Researcher: The target is an ACT domain-containing protein from Actinomycetes: RASQGEFGPDAVNVQAGGVVAEDVRPLLPLAEKLGRAFTAVAGGVAASVTVEVRGEIVSHEVSVLKLAATKGLFSSVVEEQVTYVNAPHLAAERGVEVTLAALAETADQPTLVTVRGALPDGRTVSVSGTVTQSGARDVLKLTEVDGFDVEIGAEGILLFLRYADRPGVVGTVGTLLGESGINIAAMQVARREAGGETLMTLTVDQALGADLLTSAAESIGATAASAADLRDE

The starting binder is a nanobody: QVQLQESGGGLVQPGGSLRLSCAASGSINSGDILGWYRQPPGKQREWVATISSGISFGYADSVKGRFAISRDNAKNTVYLQMNDLKPEDTAVYYCNAALGGRESWGQGTQVTVSS

A model of the two together, with the target as the first chain:
Amino acid sequence: RASQGEFGPDAVNVQAGGVVAEDVRPLLPLAEKLGRAFTAVAGGVAASVTVEVRGEIVSHEVSVLKLAATKGLFSSVVEEQVTYVNAPHLAAERGVEVTLAALAETADQPTLVTVRGALPDGRTVSVSGTVTQSGARDVLKLTEVDGFDVEIGAEGILLFLRYADRPGVVGTVGTLLGESGINIAAMQVARREAGGETLMTLTVDQALGADLLTSAAESIGATAASAADLRDE
Amino acid sequence: QVQLQESGGGLVQPGGSLRLSCAASGSINSGDILGWYRQPPGKQREWVATISSGISFGYADSVKGRFAISRDNAKNTVYLQMNDLKPEDTAVYYCNAALGGRESWGQGTQVTVSS
């Protein structure tokens, strides 16, 4: 594919990091989406971010995944198109340090990518994901958001709602979104412990306006709310 | 360079309300993390609330349900609506704008809740 078209769309990504190993290539869109999700959950651009890559994949050169994640960190928050070429410049201009950590061990996944950082208010934010196979296709999944275990496709528009665990919350959000014509394609509720802090993650078919997201958050007394656009370009 | 200026502080009775404003000189970017912090008498400055992009927000436990942060991008302004004020909310309130590793702080506005 790359050899015949000199450099096809995927080969363009190698300009900053050299030739990308075939086994690493499916992780590029994952790392980029994790960057986008990180900035959404964080609510802005953090000063320091670590891109952690875990598993046997680190026997290959994986530094391009730092570049892909950096592109994702800025994609939703700047006016210009973010590319592999300008992403390091955007980070430098804003005093953002992005570090790569490559580790051989992994828990339950063949490969795990985590984007982790600290916010000015002292919170730590993390998002993690992996690539799995479904038939002939690579499937990108989120596996962790802010310490909550999740299992949801890294696709579409994701809403993240943080709230106190109690009955009726799913119904309230579902009714509000349905009355506004918003279809929910997937949903997961994750909690740290019964009766405690809970994360609702929703995949929706269309972008929400800021007013609707705010209304949904208010209707359930959410302590944090955000949206990430993880659609393919 | 963004300069921040707070206003809206004052003396209020317990149970009362105030609305703080923070005006920015220059544009507030969508990637900015905007926040309110406060410094109570004799204590260290502490986080109160954060907002960015207009759809992500968070609050310190001590103010949840009583305070609401918002922003008006057209006016380059961030607000803190403070309801059901308590004596422990007495502090100098500071506005902060952070873009990655670059921060700006306002001069602060005094809020005093006195019975």
């Amino acid at each position: 594919r790359a050899s015949q078209g000199e450099f096809g769309p995927d080969a363009v990504n190698v300009q900053a990091g050299g030739v990308v190993a075939e086994d690493v290539r499916p992780l590029l869109p994952l790392a980029e989406k994790l960057g986008r999700a990180f900035t959404a959950v964080a609510g802005g651009v953090a000063a320091s971010v670590t891109v952690e890559v875990r598993g046997e994949i680190v026997s290959h050169e994986v530094s391009v995944l730092k570049l892909a994640a950096t592109k994702g960190l800025f994609s939703s928050v700047v006016e210009e198109q973010v590319t592999y070429v300008n992403a390091p410049h955007l980070a430098a201009e804003r005093g953002v340090e992005v570090t790569l950590a490559a580790l051989a061990e992994t828990a339950d996944q063949p490969t795990l990518v985590t984007v982790r950082g600290a916010l000015p208010d002292g919170r730590t934010v993390s998002v993690s994901g992996t690539v799995t196979q479904s038939g002939a296709r690579d499937v990108l999944k989120l596996t962790e958001v802010d310490g909550f275990d999740v299992e949801i496709g890294a696709e579409g528009i994701l809403l993240f709602l943080r709230y106190a665990d109690r009955p009726g919350v799913v119904g309230t959000v579902g009714t509000l979104l349905g009355e506004s014509g918003i279809n929910i394609a997937a949903m997961q509720v994750a909690r740290r412990e019964a009766g405690g802090e809970t994360l609702m993650t929703l995949t929706v078919d269309q972008a929400l306006g800021a007013d609707l997201l705010t209304s949904a958050a208010e209707s359930i007394g959410a302590t944090a709310a955000s949206a990430a656009d993880l659609r393919d370009e | 360079q963004v300069q921040l200026q707070e206003s809206g502080g004052g003396l209020v009775q317990p149970g009362g309300s105030l609305r703080l404003s923070c005006a920015a000189s220059g544009s507030i970017n969508s990637g900015d993390i905007l926040g309110w912090y406060r410094q109570p008498p004799g204590k260290q400055r502490e986080w109160v609330a954060t907002i960015s992009s207009g759809i992500s927000f968070g609050y310190a436990d001590s103010v949840k349900g009583r305070f609401a942060i918002s922003r008006d991008n057209a006016k380059n302004t961030v607000y803190l609506q403070m309801n059901d004020l308590k004596p422990e909310d007495t502090a100098v309130y500071y506005c902060n704008a952070a873009l990655g590793g670059r921060e700006s702080w306002g001069q602060g506005t005094q809020v005093t809740v006195s019975s």

How does it sit?

Modeller: Every structure and outcome here is a computed prediction, with no measurement behind it. Numbering runs sequentially along each chain, without an antibody scheme. The binder's Gly31 in CDR1 and Gly100 in CDR3 form backbone hydrogen bonds with target Val45. CDR3 also meets a helix at target Glu93 and Arg94, while CDR2 lies against the target's helix around Leu213 and strand around Ala225.

Researcher: In the binder, Ile33 rests on target Gly43 and Gly44, and Leu99 on target Val45 and Arg94. What does I33S/L99Y do to binding?

Modeller: Predicted binding becomes much weaker, and no reliable pose emerges. Serine may give up nonpolar contact, or tyrosine may crowd its site, but the effects can't be separated. The starting design remains the template.

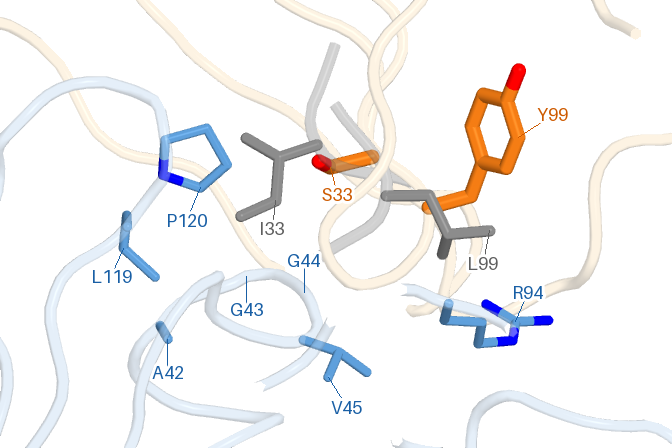
I33S/L99Y, with old side chains in gray, new ones in orange, and target residues including Gly43, Val45 and Arg94 in blue. Dashes in these pictures mark polar contacts in a single prediction; some don't hold up in repeat predictions, and the text doesn't count them.

Researcher: Binder Ser56 hydrogen-bonds to the target's Ala40 backbone and touches its Ser226, while Gly100 pairs with target Val45. Does S56H/G100N strengthen binding?

Modeller: No, it is predicted to get far weaker. The mutant can't be placed with confidence. Both swaps add bulk close to the target's backbone, so crowding is plausible.

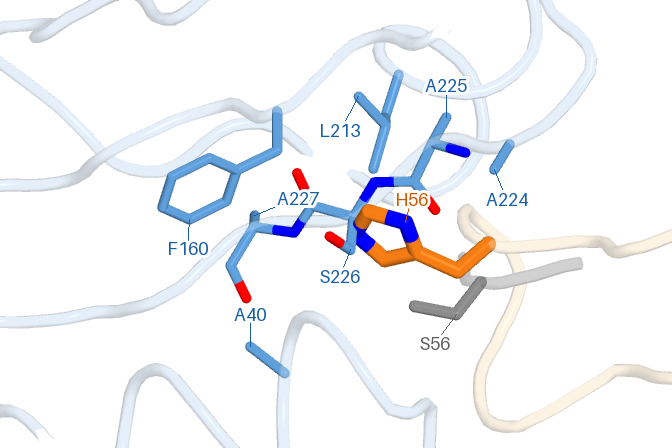
S56H laid onto the template's pose, near target Ala40, Ala225 and Ser226.

Researcher: In CDR1, Asp32 only grazes target Gly43, and Ile33 lies on that glycine and the next. Is D32L/I33F worth synthesizing for tighter binding?

Modeller: Likely so: predicted binding improves, and this becomes the template. Phe33 spreads across the target loop from Ala42 to Val45 and reaches target Leu119 and Pro120, whereas Leu32 still hardly makes contact. The pose shifts: binder Ser53 gains hydrogen bonds to the target's Gly43 backbone, while binder Ser30 and Ser56 lose theirs to target Val77 and Ala40. A flat ring probably suits this glycine-rich, nonpolar surface, though Leu32 may contribute too.

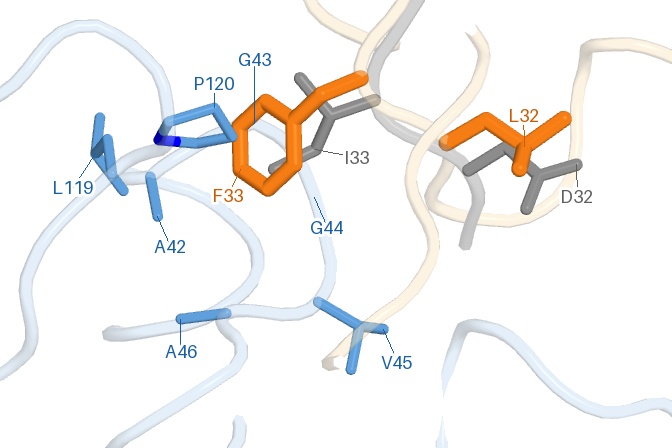
D32L/I33F with target Ala42 to Ala46, Leu119 and Pro120.

Researcher: Phe33 now covers that patch, and Arg102 in CDR3 bonds to the target's Glu93 backbone and leans on its Arg94. Does F33I/R102D favour or disfavour complex formation?

Modeller: It is strongly disfavoured in the prediction. Ile33 keeps only target Gly44, Asp102 scarcely reaches the helix, and the pose moves, breaking binder Ser53's bonds. Losing the ring probably hurts, and aspartate may be too short or be repelled by target Glu93.

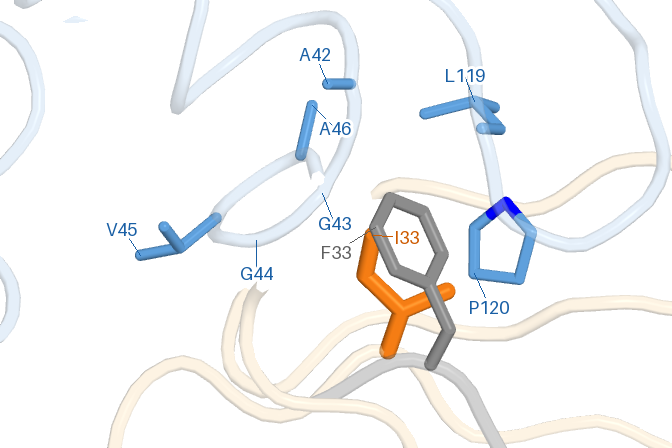
F33I beside target Gly43, Gly44, Leu119 and Pro120.

Researcher: Binder Ser30 just brushes target Val77, and Gly100 still pairs with target Val45. Is S30V/G100D worse at binding than the template?

Modeller: Yes, it is predicted to be far worse, with no dependable pose. I suspect the close backbone approach at binder position 100 leaves little room for a side chain, although Val30 can't be cleared.

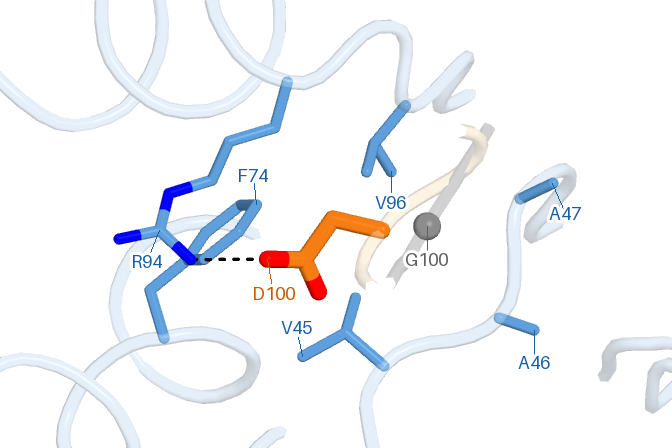
G100D among target Val45, Ala46, Phe74 and Arg94.

Researcher: Binder Gly101 makes backbone hydrogen bonds with target Arg94 and Gly95, beside Arg102 on target Glu93 and Arg94. Would binding suffer with G101M/R102H?

Modeller: Yes, modelled binding suffers. Yet the hydrogen bonds survive, His102 touches what arginine did, and Met101 adds contact with target Ala47 and Gly95. The contacts don't explain the loss.

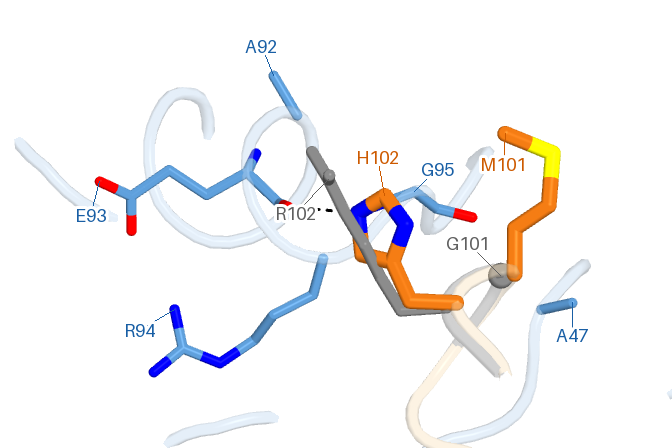
G101M/R102H with target Ala47, Glu93, Arg94 and Gly95.

Researcher: Ser52 in CDR2 sits against target Gly43, part of the patch under binder Phe33. What consequence does F33Q/S52H have?

Modeller: Binding is expected to become much weaker. His52 still meets target Gly43. Gln33 touches target Pro120 and hydrogen-bonds to target Asp121, but leaves the glycine-rich loop. A polar bond seems a poor replacement for the ring's coverage, though histidine may share the blame.

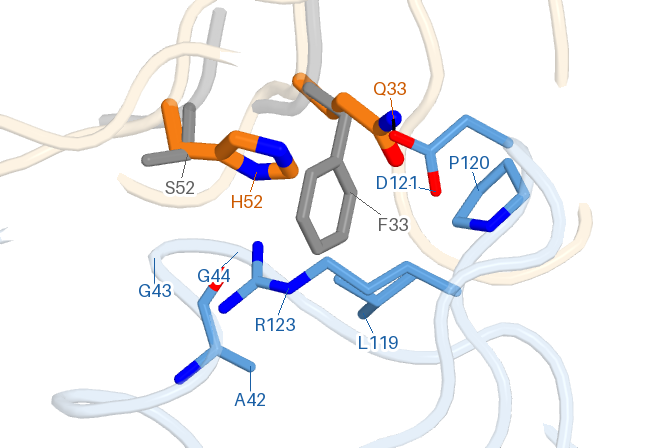
F33Q/S52H near target Gly43, Pro120 and Asp121.

Researcher: Back to binder Gly101 and Arg102, which lie along target Glu93 to Gly95. Does G101S/R102V strengthen binding?

Modeller: No, predicted binding stays about the same, so the template is kept. Ser101 bonds to the backbone of target Arg94 and Gly95. Val102 rests on target Arg94 without the bond to Glu93, and binder Ser56 gains a bond to target Arg123. Neither original residue appears essential, although the replacements matter.

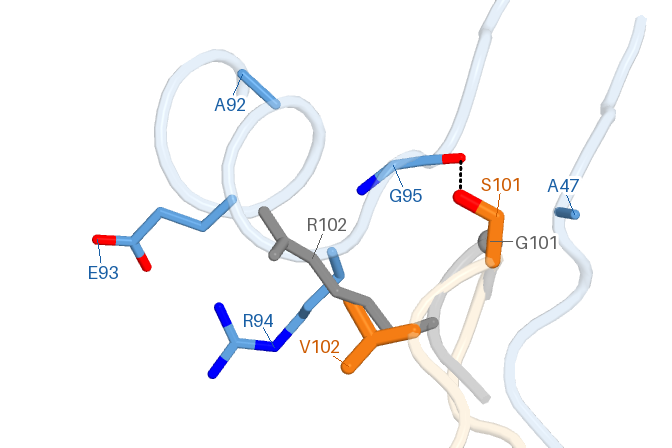
G101S/R102V beside target Glu93, Arg94 and Gly95.

Researcher: In CDR2, Ile55 contacts target Leu213, Thr214, Ala217 and Ala225, pairing backbones with the last, while Gly58 has no lasting contact. Is I55F/G58N worth making for tighter binding?

Modeller: Probably yes. It is predicted to bind better and becomes the template. Phe55 keeps the backbone bond and trades target Leu213 for Glu218, while Asn58 hydrogen-bonds to target Asp121. The ring's fit along the helix, the new polar bond, or both could account for the gain.

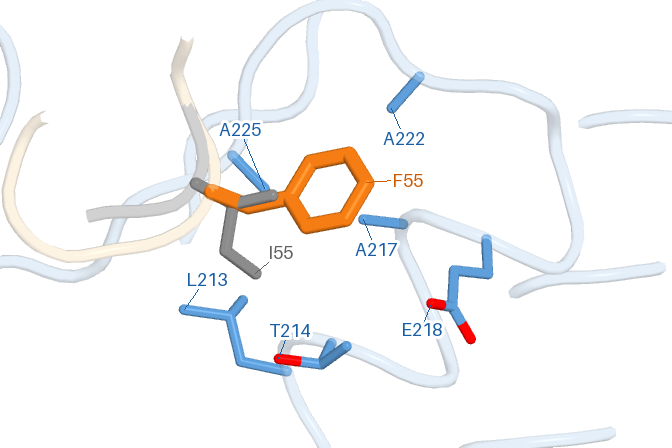
I55F with target Leu213, Thr214, Ala217, Glu218 and Ala225.

Researcher: Binder Phe33 still spans target Ala42 to Val45, Leu119 and Pro120. Is complex formation favoured or disfavoured by F33T alone?

Modeller: Heavily disfavoured, by the prediction. Thr33 merely skims target Gly44, and target Asp121 bonds to binder Thr50 instead of Asn58. This swap isolates position 33, and suggests a small side chain can't bridge the patch.

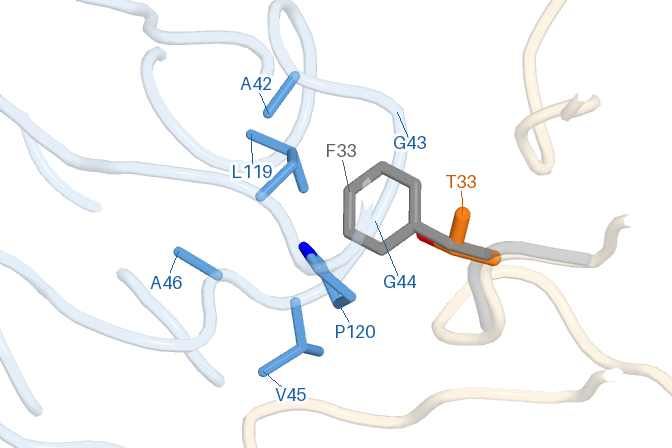
F33T near target Gly44, Val45, Leu119 and Pro120.

Researcher: F33R/F55I replaces both the ring on that patch and the ring along target Thr214, Ala217 and Glu218. Does this mutant bind worse than the template?

Modeller: Yes, computed binding is far worse. Arg33 retains only target Gly44 and Pro120, and Ile55 moves to target Ala210 and Leu213. In the shifted pose, bonds to the target backbone at Gly43 and Ala225 vanish, as does binder Gly31's bond to Val45. Length alone probably can't substitute for a nonpolar ring, though either swap could contribute.

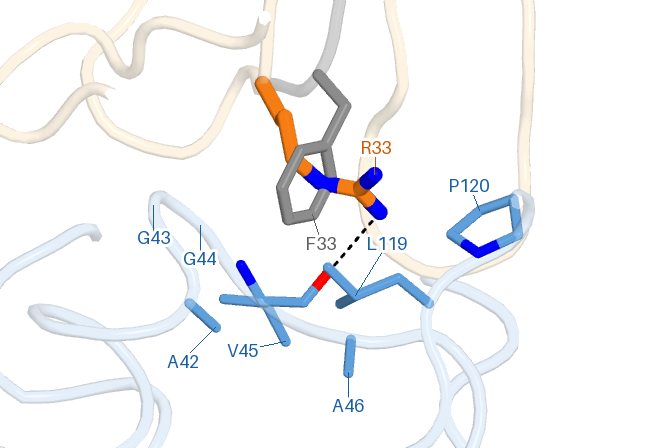
F33R beside target Gly43, Gly44, Val45 and Pro120.

Researcher: With binder Phe33 over the glycine-rich loop and Gly100 bonded to target Val45, would binding suffer from F33W/G100F?

Modeller: Yes, severely in the prediction, and no trustworthy pose results. Tryptophan may be too large, but every mutant replacing Gly100 has lacked a clear pose, so this says little about tryptophan itself.

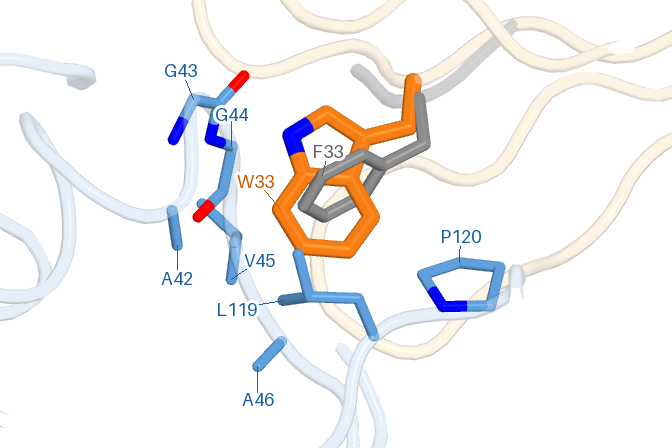
F33W laid onto the template's pose, with target Ala42 to Ala46, Leu119 and Pro120.

Researcher: Binder Ser56 now makes only glancing contact with target Arg123, Thr223 and Ala224. What does S56N do to binding?

Modeller: Predicted binding becomes stronger, and this mutant is the new template. Asn56 hydrogen-bonds to the backbone of target Ala225, probably because its amide reaches further than serine's hydroxyl. Its neighbours settle in too: binder Ser52 bonds to the target's Ala42 backbone, Phe55 meets target Ala224, and Asn58 nestles against target Asp121.

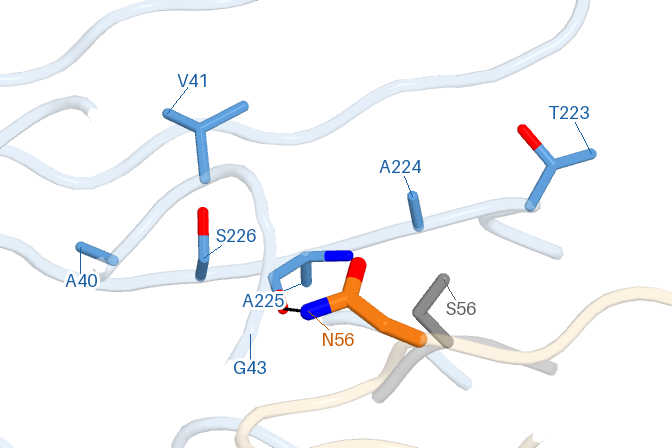
S56N among target Ala40, Thr223, Ala224 and Ala225.

Researcher: Binder Phe55 lies across target Thr214, Ala217, Glu218, Ala224 and Ala225. Does F55G strengthen binding?

Modeller: No, modelled binding gets much weaker. Gly55 holds no stable contact, even through its backbone, and the recent gains at binder Ser52 and Asn58 disappear. A bulky nonpolar side chain here probably anchors CDR2, and glycine may also loosen the loop.

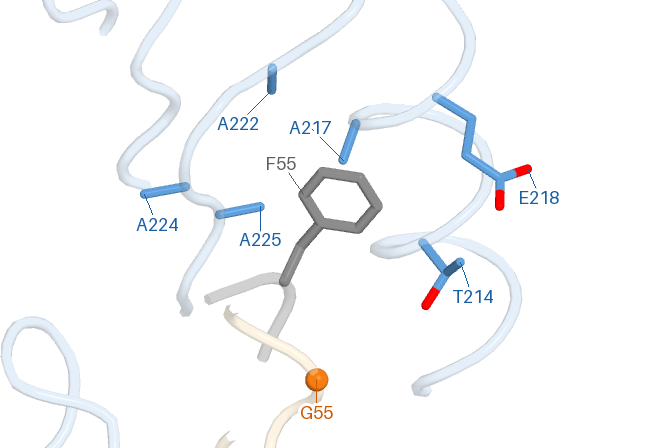
F55G with target Thr214, Ala217, Glu218 and Ala225.

Researcher: Which design is best overall?

Modeller: The one carrying D32L/I33F/I55F/S56N/G58N. It is predicted to bind far better than the start, with a confidently modelled interface: QVQLQESGGGLVQPGGSLRLSCAASGSINSGLFLGWYRQPPGKQREWVATISSGFNFNYADSVKGRFAISRDNAKNTVYLQMNDLKPEDTAVYYCNAALGGRESWGQGTQVTVSS

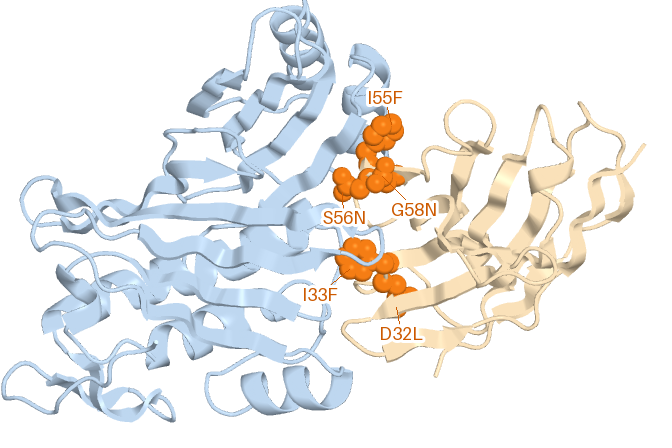
The final complex, with the target pale blue, the binder pale orange, and side chains differing from the start as orange spheres.

Researcher: So what does this target want from a binder?

Modeller: The predictions favour nonpolar anchors surrounded by hydrogen bonds to exposed target backbone. Phenylalanine at binder position 33 covers the target's glycine-rich loop, Leu119 and Pro120, and another at 55 bridges the target's helix and strand. Asparagine at 56 reaches that strand's backbone. Asparagine at 58 bonds to target Asp121, though its benefit, like that of binder Leu32, is never isolated.

They argue against smaller or polar residues at 33 and against removing the side chain at 55. They also favour keeping binder Gly100 against target Val45, with the caveat that it is only ever changed alongside another swap. Binder positions 101 and 102 tolerate serine with valine, but methionine with histidine is best avoided.